The site on the sensory transduction protein regX3 from Micrococcales posed a problem of mixed chemistry. A helix bearing several arginines and a small nonpolar patch lay beside an acidic stretch with exposed backbone, so a binder faced both signs of charge within one surface.

Target sequence: MDGGVTVDLSRKRVVLDGETAPLTYKEFELLQYLVLREGRTIERSELIGSLWSATDEDDVPNERTIDVHVRRLRSKLGRYEEIVRTVRGAGYRFDRHADVSVHHASTQSPDLF

Starting minibinder, 64 residues: SMTEAEERALAREMLEQAVRRFKRHGASAADIQRLYDIRNAVPNIDPDVIFEMIFRLPDEVLGQ

The two are predicted to dock like this:
């Protein structure tokens, strides 16, 4: 519990400094997409295509909708907003640093003692 | 990053898209009017409130 960010993929939640962040479903999906592709710049068109993949083409939102979701996500990440980076003219990227842990279904167990 | 004016323009566009979608899915006149009321409020309401309304639309109308 403590300082840092835990991205819990199995429980679909983000914990900041020991408290669950109030991300919407779409905000979490956005963060998850970037986290799983750490260090890669993802274009807005790719994010739209992935996050709205089940949506009829005529109903897919404008790519600038990604900018709104990123702004709202960053607001909820607070002092950790920098883990989601804007790459000007290209898109968005997740950069992991020492304060970030990513947990999958089988590893919430940092050593069980 | 987008200015507030740009966000309001995007919100209006998304609401107009939602109207077209709701009409295609046979939504009631009351539901369509609610979308128009939200669109008409865009200049006067905090963009985050408007986006919260927009992002909840499928659950409140199409999921009900």
């Amino acid at each position: 519990m403590d300082g840092g960010v835990t991205v819990d993929l199995s429980r679909k939640r983000v914990v900041l400094d020991g408290e669950t962040a109030p991300l919407t479903y779409k905000e979490f999906e956005l963060l998850q997409y970037l986290v799983l592709r750490e260090g890669r710049t993802i274009e807005r068109s790719e994010l739209i295509g992935s996050l709205w993949s089940a949506t009829d083409e005529d109903d897919v939102p404008n790519e600038r909708t990604i900018d709104v979701h990123v702004r709202r996500l960053r607001s909820k990440l607070g002092r950790y907003e920098e883990i989601v980076r804007t790459v000007r003219g290209a898109g968005y990227r997740f950069d992991r640093h020492a304060d970030v842990s990513v947990h999958h279904a089988s590893t919430q167990s940092p050593d069980l003692f | 990053s987008m200015t507030e004016a740009e966000e309001r323009a995007l919100a209006r566009e998304m609401l107009e898209q939602a109207v077209r979608r709701f009409k295609r899915h046979g939504a009631s006149a009351a539901d369509i009017q609610r979308l128009y009321d939200i669109r008409n409020a865009v200049p006067n309401i905090d963009p985050d409130v408007i986006f919260e309304m927009i992002f909840r639309l499928p659950d409140e109308v199409l999921g009900q």

All structures were computed, and the effect of each change was inferred from prediction rather than measured.

## Round 1

E7L and M14I were made together. Binder Glu7 had formed a salt bridge with target Arg71, while Met14 only grazed target Pro61 and Thr65. Under these changes, predicted binding was far worse. No reliable pose emerged, and the two effects could not be separated.

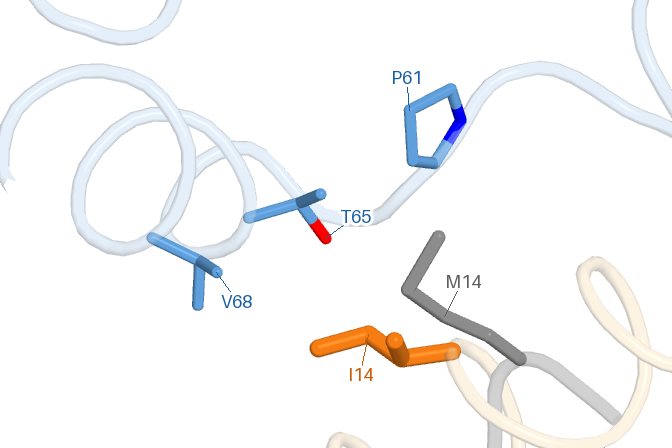
M14I near target Pro61, Thr65 and Val68, with the old side chain gray, the new one orange and target residues blue. These views use one predicted model apiece and draw its polar contacts as dashes; the text counts only contacts that most of the models share.

## Round 2

M14I was paired with I50A, at a helix 3 position without lasting target contact. When binding was assessed, the variant was predicted to bind far less strongly than the starting design. It could not be placed with confidence, leaving the cause open.

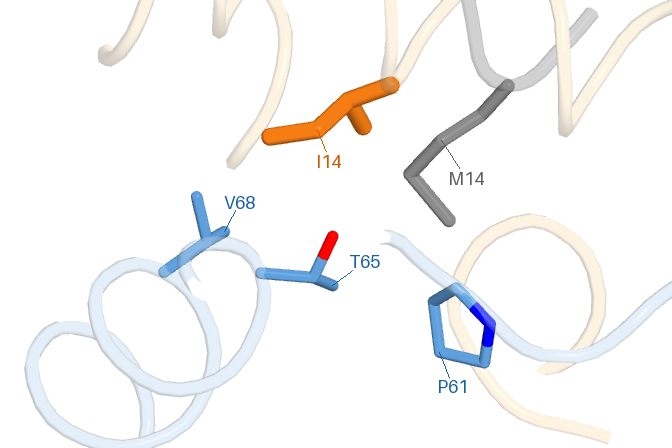
M14I beside target Pro61, Thr65 and Val68.

## Round 3

L10Q, E13H, F51E and E52F came together. Binder Leu10 had rested against target Asn62 and Arg64, Glu13 had hydrogen-bonded to that asparagine, Phe51 had covered target Val68, and Glu52 had paired with target Arg72. If adopted, the changes were predicted to leave the starting design much the better binder. The pose was uncertain; losing two nonpolar contacts and two polar links at once probably cost too much.

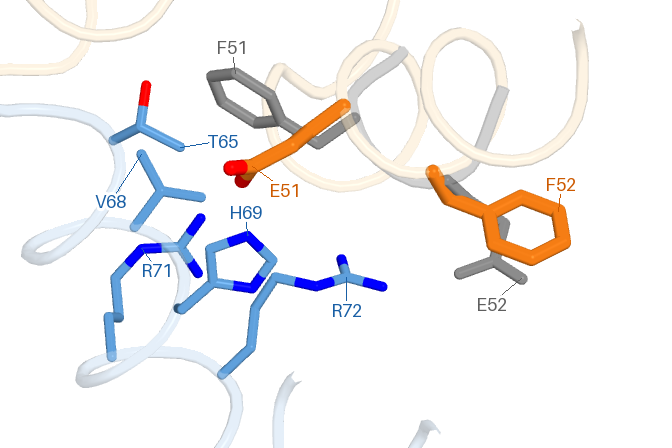
E52F and F51E, laid onto the earlier pose, near target Val68, Arg71 and Arg72.

## Round 4

R24Y and F55T replaced the binder's Arg24, salt-bridged to target Asp59, and its Phe55, which lay against target Val68 and His69. With both in place, modelled engagement was far worse than for the starting design. No dependable pose resulted, perhaps because both contacting helices had lost an anchor.

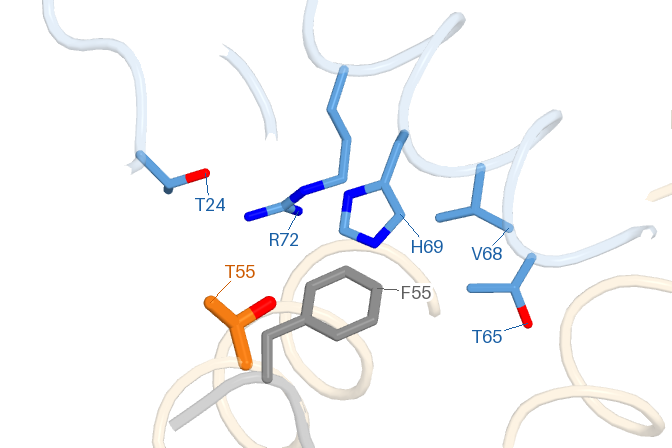
F55T, laid onto the earlier pose, near target Val68, His69 and Arg72.

## Round 5

M14I was tried alone, replacing the methionine that skimmed target Pro61 and Thr65. The variant was expected to bind far more weakly than the starting design, and its placement was unresolved. This change could therefore account for rounds 1 and 2, although such light contacts did not explain the loss.

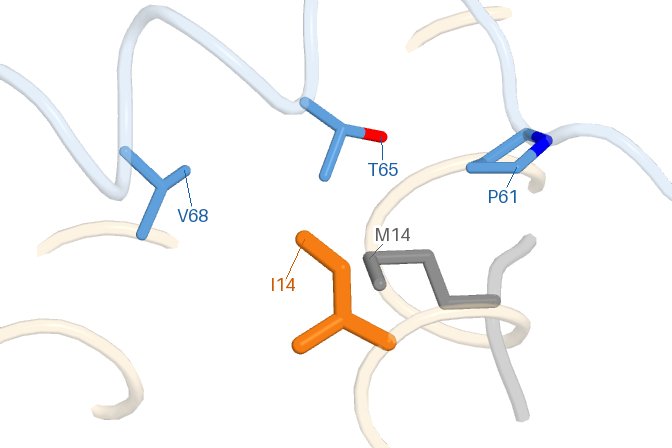
M14I with target Pro61, Thr65 and Val68.

## Round 6

E52W replaced the binder glutamate paired with target Arg72. Under E52W, predicted binding was worse than the starting design's. Tryptophan lay against the arginine, but salt bridges from binder Asp48 to target Arg72 and from binder Arg21 to target Asp59 also disappeared. Aromatic packing apparently did not make up for charge pairing.

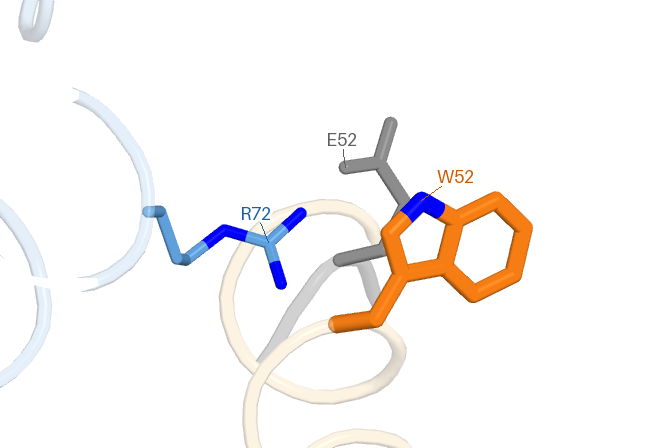
E52W beside target Arg72.

## Round 7

F51Y added a hydroxyl to the binder ring covering target Val68. On assessment, the variant was predicted to bind about as strongly as the starting design, which was retained. Tyrosine kept the contact, although binder Asp48 lost its bridge to target Arg72. Either ring seemed to serve.

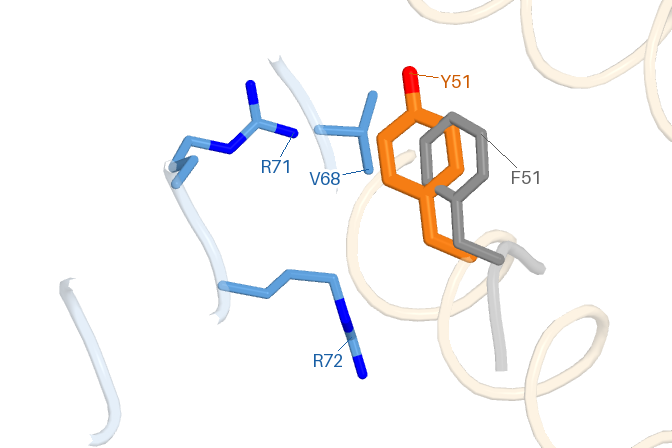
F51Y near target Val68, Arg71 and Arg72.

## Round 8

M2Y, Q17R, R21Y and E52S were combined. Binder Met2 had touched target Arg64, and Gln17 had hydrogen-bonded to the target backbone from Asp58 to Val60. Binder Arg21 and Glu52 had bridged to target Asp59 and Arg72, respectively. Had these changes gone ahead, the starting design would have been much the better predicted binder. No trustworthy pose was found, plausibly because so many polar links were disturbed.

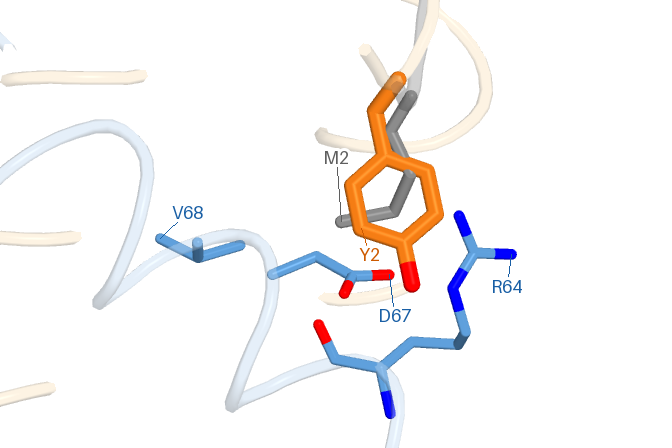
M2Y, laid onto the earlier pose, near target Arg64, Asp67 and Val68.

## Round 9

E7L replaced the glutamate bridged to target Arg71, and P58Q altered a helix 3 position with no persistent target contact. With these in place, the target was predicted to be engaged far better than by the starting design, and both were carried forward.

Binder Leu7 lay against target Arg71. The binder's Leu10 and Met14 gained packing on target Val68, and its Phe51 on target Arg72, while some hydrogen bonds involving backbone were lost. Arginine's hydrocarbon stem can suit leucine, and removing proline may have eased the helix, but neither change was isolated.

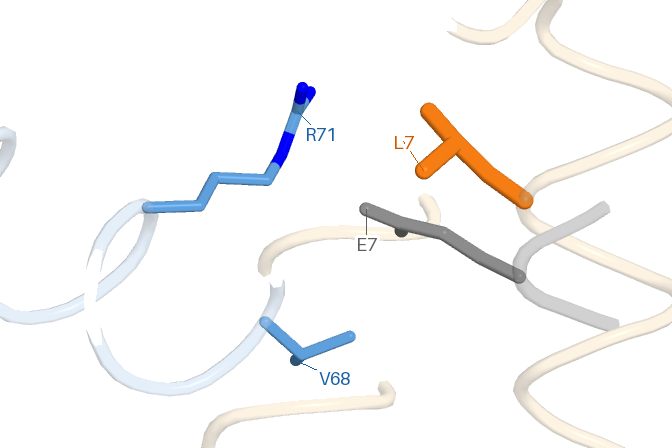
E7L near target Val68 and Arg71.

## Round 10

M14I was made on this new background, where binder Met14 pressed against target Val68. The variant was expected to bind more tightly than the best design so far, and was kept. Ile14 only brushed target Thr65 and Val68, so contacts did not explain the gain. The contrast with round 5 suggested that the fit of this branched side chain depended on how the surrounding helices sat.

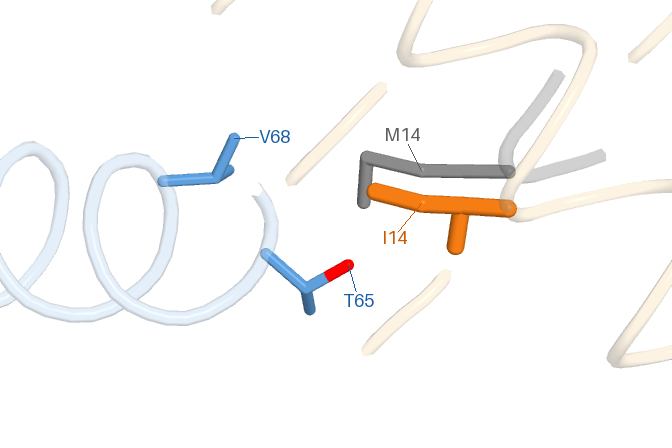
M14I near target Thr65 and Val68.

## Round 11

Q17E replaced the binder glutamine hydrogen-bonded to the backbone of target Val60. Under Q17E, computed binding was far worse than for the best design so far. Glu17 bonded to target Asn62 instead, and new polar links elsewhere did not compensate. Glutamate cannot donate a hydrogen bond to a backbone carbonyl, and its charge probably suited this acidic stretch poorly.

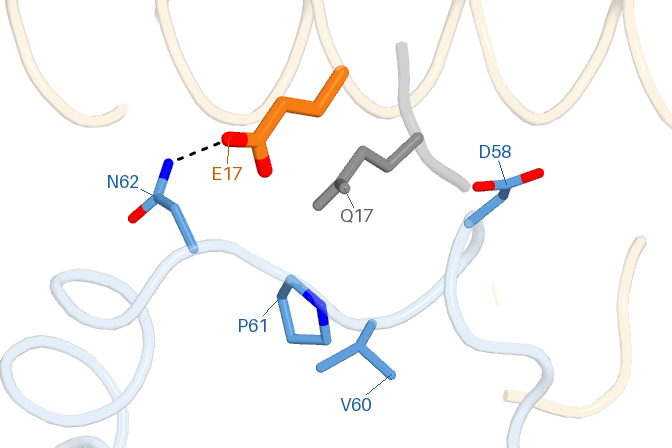
Q17E near target Asp58, Val60, Pro61 and Asn62.

## Round 12

Q17N shortened the same side chain. Alongside it, R56G removed a binder arginine that bonded to the backbone of target Pro22, touched target Thr24 and sat near the like charge of target Lys76. Binding was predicted to be far weaker than for the best design so far. Asn17 rested on target Asn62, and Gly56 made no lasting contact. Either shorter reach or the lost arginine could have been responsible.

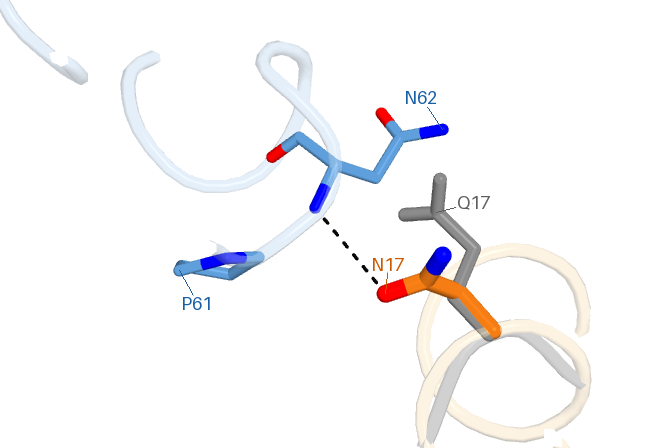
Q17N near target Pro61 and Asn62, with the old binder laid onto the new pose.

## Round 13

E13V, R20H, F51N and F55V came together. Binder Glu13 had bonded to target Asn62, Arg20 had grazed target Asp59, and the two phenylalanines had between them covered target Val68, His69 and Arg72. If accepted, this set was predicted to leave the best design so far ahead by a wide margin. The variant had no credible pose, possibly because smaller side chains left the target helix uncovered.

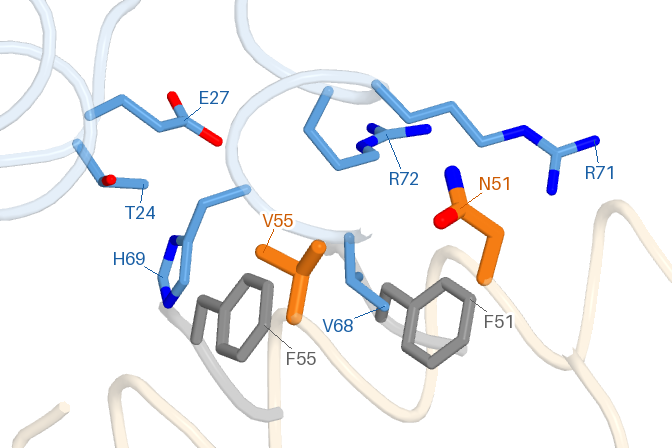
F55V and F51N near target Val68, His69, Arg71 and Arg72.

## Round 14

F55L alone replaced the binder ring lying across target Val68, His69 and Arg72. With leucine in place, modelled engagement was far worse than for the best design so far. Leu55 still reached the valine and histidine, but the pose shifted, and both it and binder Phe51 lost target Arg72. Hydrophobicity alone seemed insufficient without the broad ring.

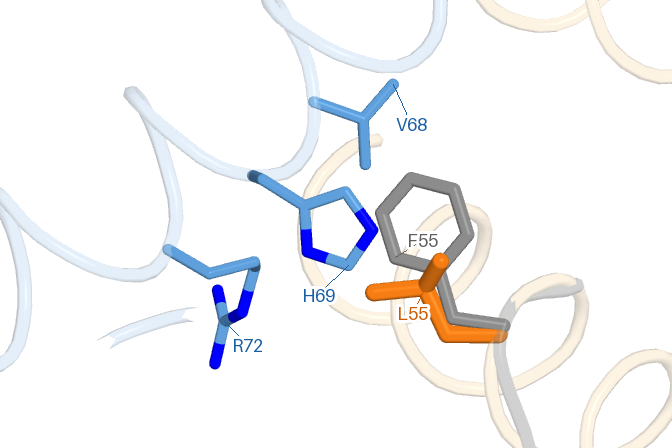
F55L near target Val68, His69 and Arg72, with the old binder laid onto the new pose.

## Round 15

L10A, I14R, R24E and F51Q were combined. Binder Leu10, Phe51 and, lightly, Ile14 had surrounded target Val68, while Arg24 had paired with target Asp59. The variant was expected to bind far more weakly than the best design so far. Its position was indeterminate; a depleted nonpolar cluster and an acid facing an acid were both plausible causes.

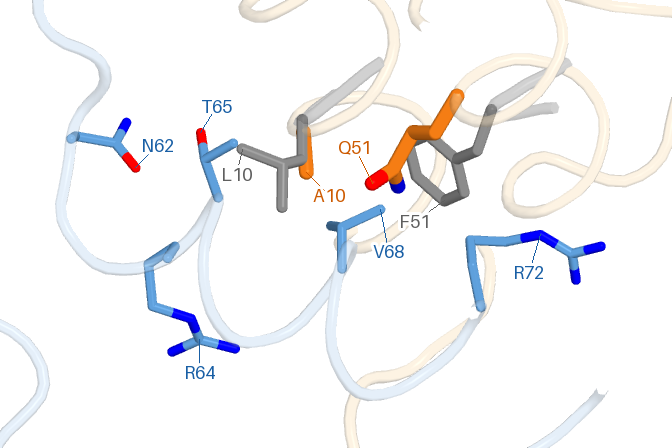
L10A and F51Q, laid onto the earlier pose, near target Arg64, Val68 and Arg72.

## Round 16

Q17Y, K23R, N44Y and F51Y were made together. Binder Gln17 had bonded to the backbone of target Val60, and Phe51 had covered target Val68 and Arg72; binder Lys23 and Asn44 had no regular target contact. Under these changes, predicted binding was better than for the best design so far, and all were kept.

Tyr17 spread across target Trp52, Asp59, Val60 and Pro61 and hydrogen-bonded to that aspartate's backbone. Tyr51 preserved the earlier packing, while Arg23 and Tyr44 still lacked lasting contacts. Tyr17 seemed the likeliest contributor, though it was never tried alone.

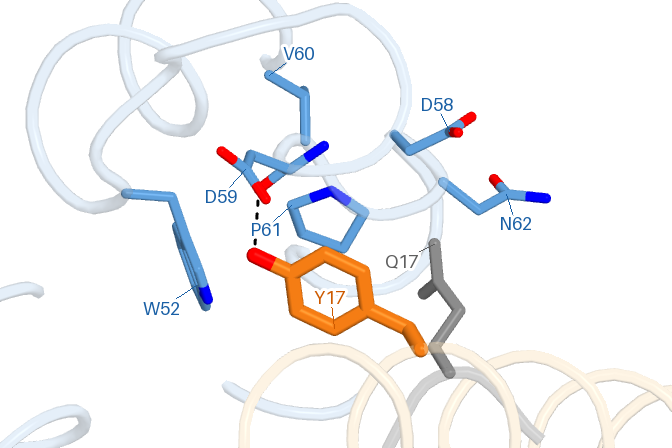
Q17Y near target Trp52, Asp59, Val60 and Pro61.

## What the predictions favored

The best design overall carried E7L, M14I, Q17Y, K23R, N44Y, F51Y and P58Q. It had a confidently modelled interface and was predicted to bind far better than the start.

Final sequence: SMTEAELRALAREILEYAVRRFRRHGASAADIQRLYDIRNAVPYIDPDVIYEMIFRLQDEVLGQ

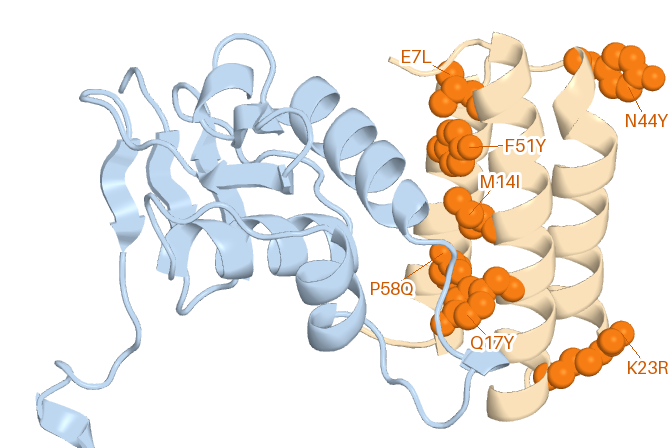
The final complex, with the target pale blue, the binder pale orange and side chains that differ from the start as orange spheres.

The predictions favored nonpolar cover for the target helix around Val68: leucines at binder positions 7 and 10, phenylalanine or tyrosine at 51, and phenylalanine at 55. Complementary charges flanked this cover, with binder Asp48 and Glu52 facing target Arg71, Arg72 and Lys76, and binder Arg24 facing target Asp56 and Asp59. Binder position 17 fared best with a neutral hydrogen-bond donor long enough to reach the backbone of the acidic stretch.

The predictions argued against glutamate at binder position 17, leucine at 55, tryptophan at 52, and stripping several anchors at once. Isoleucine at 14 was favored only once E7L and P58Q were present, so a change rejected on one background could merit another try on the next.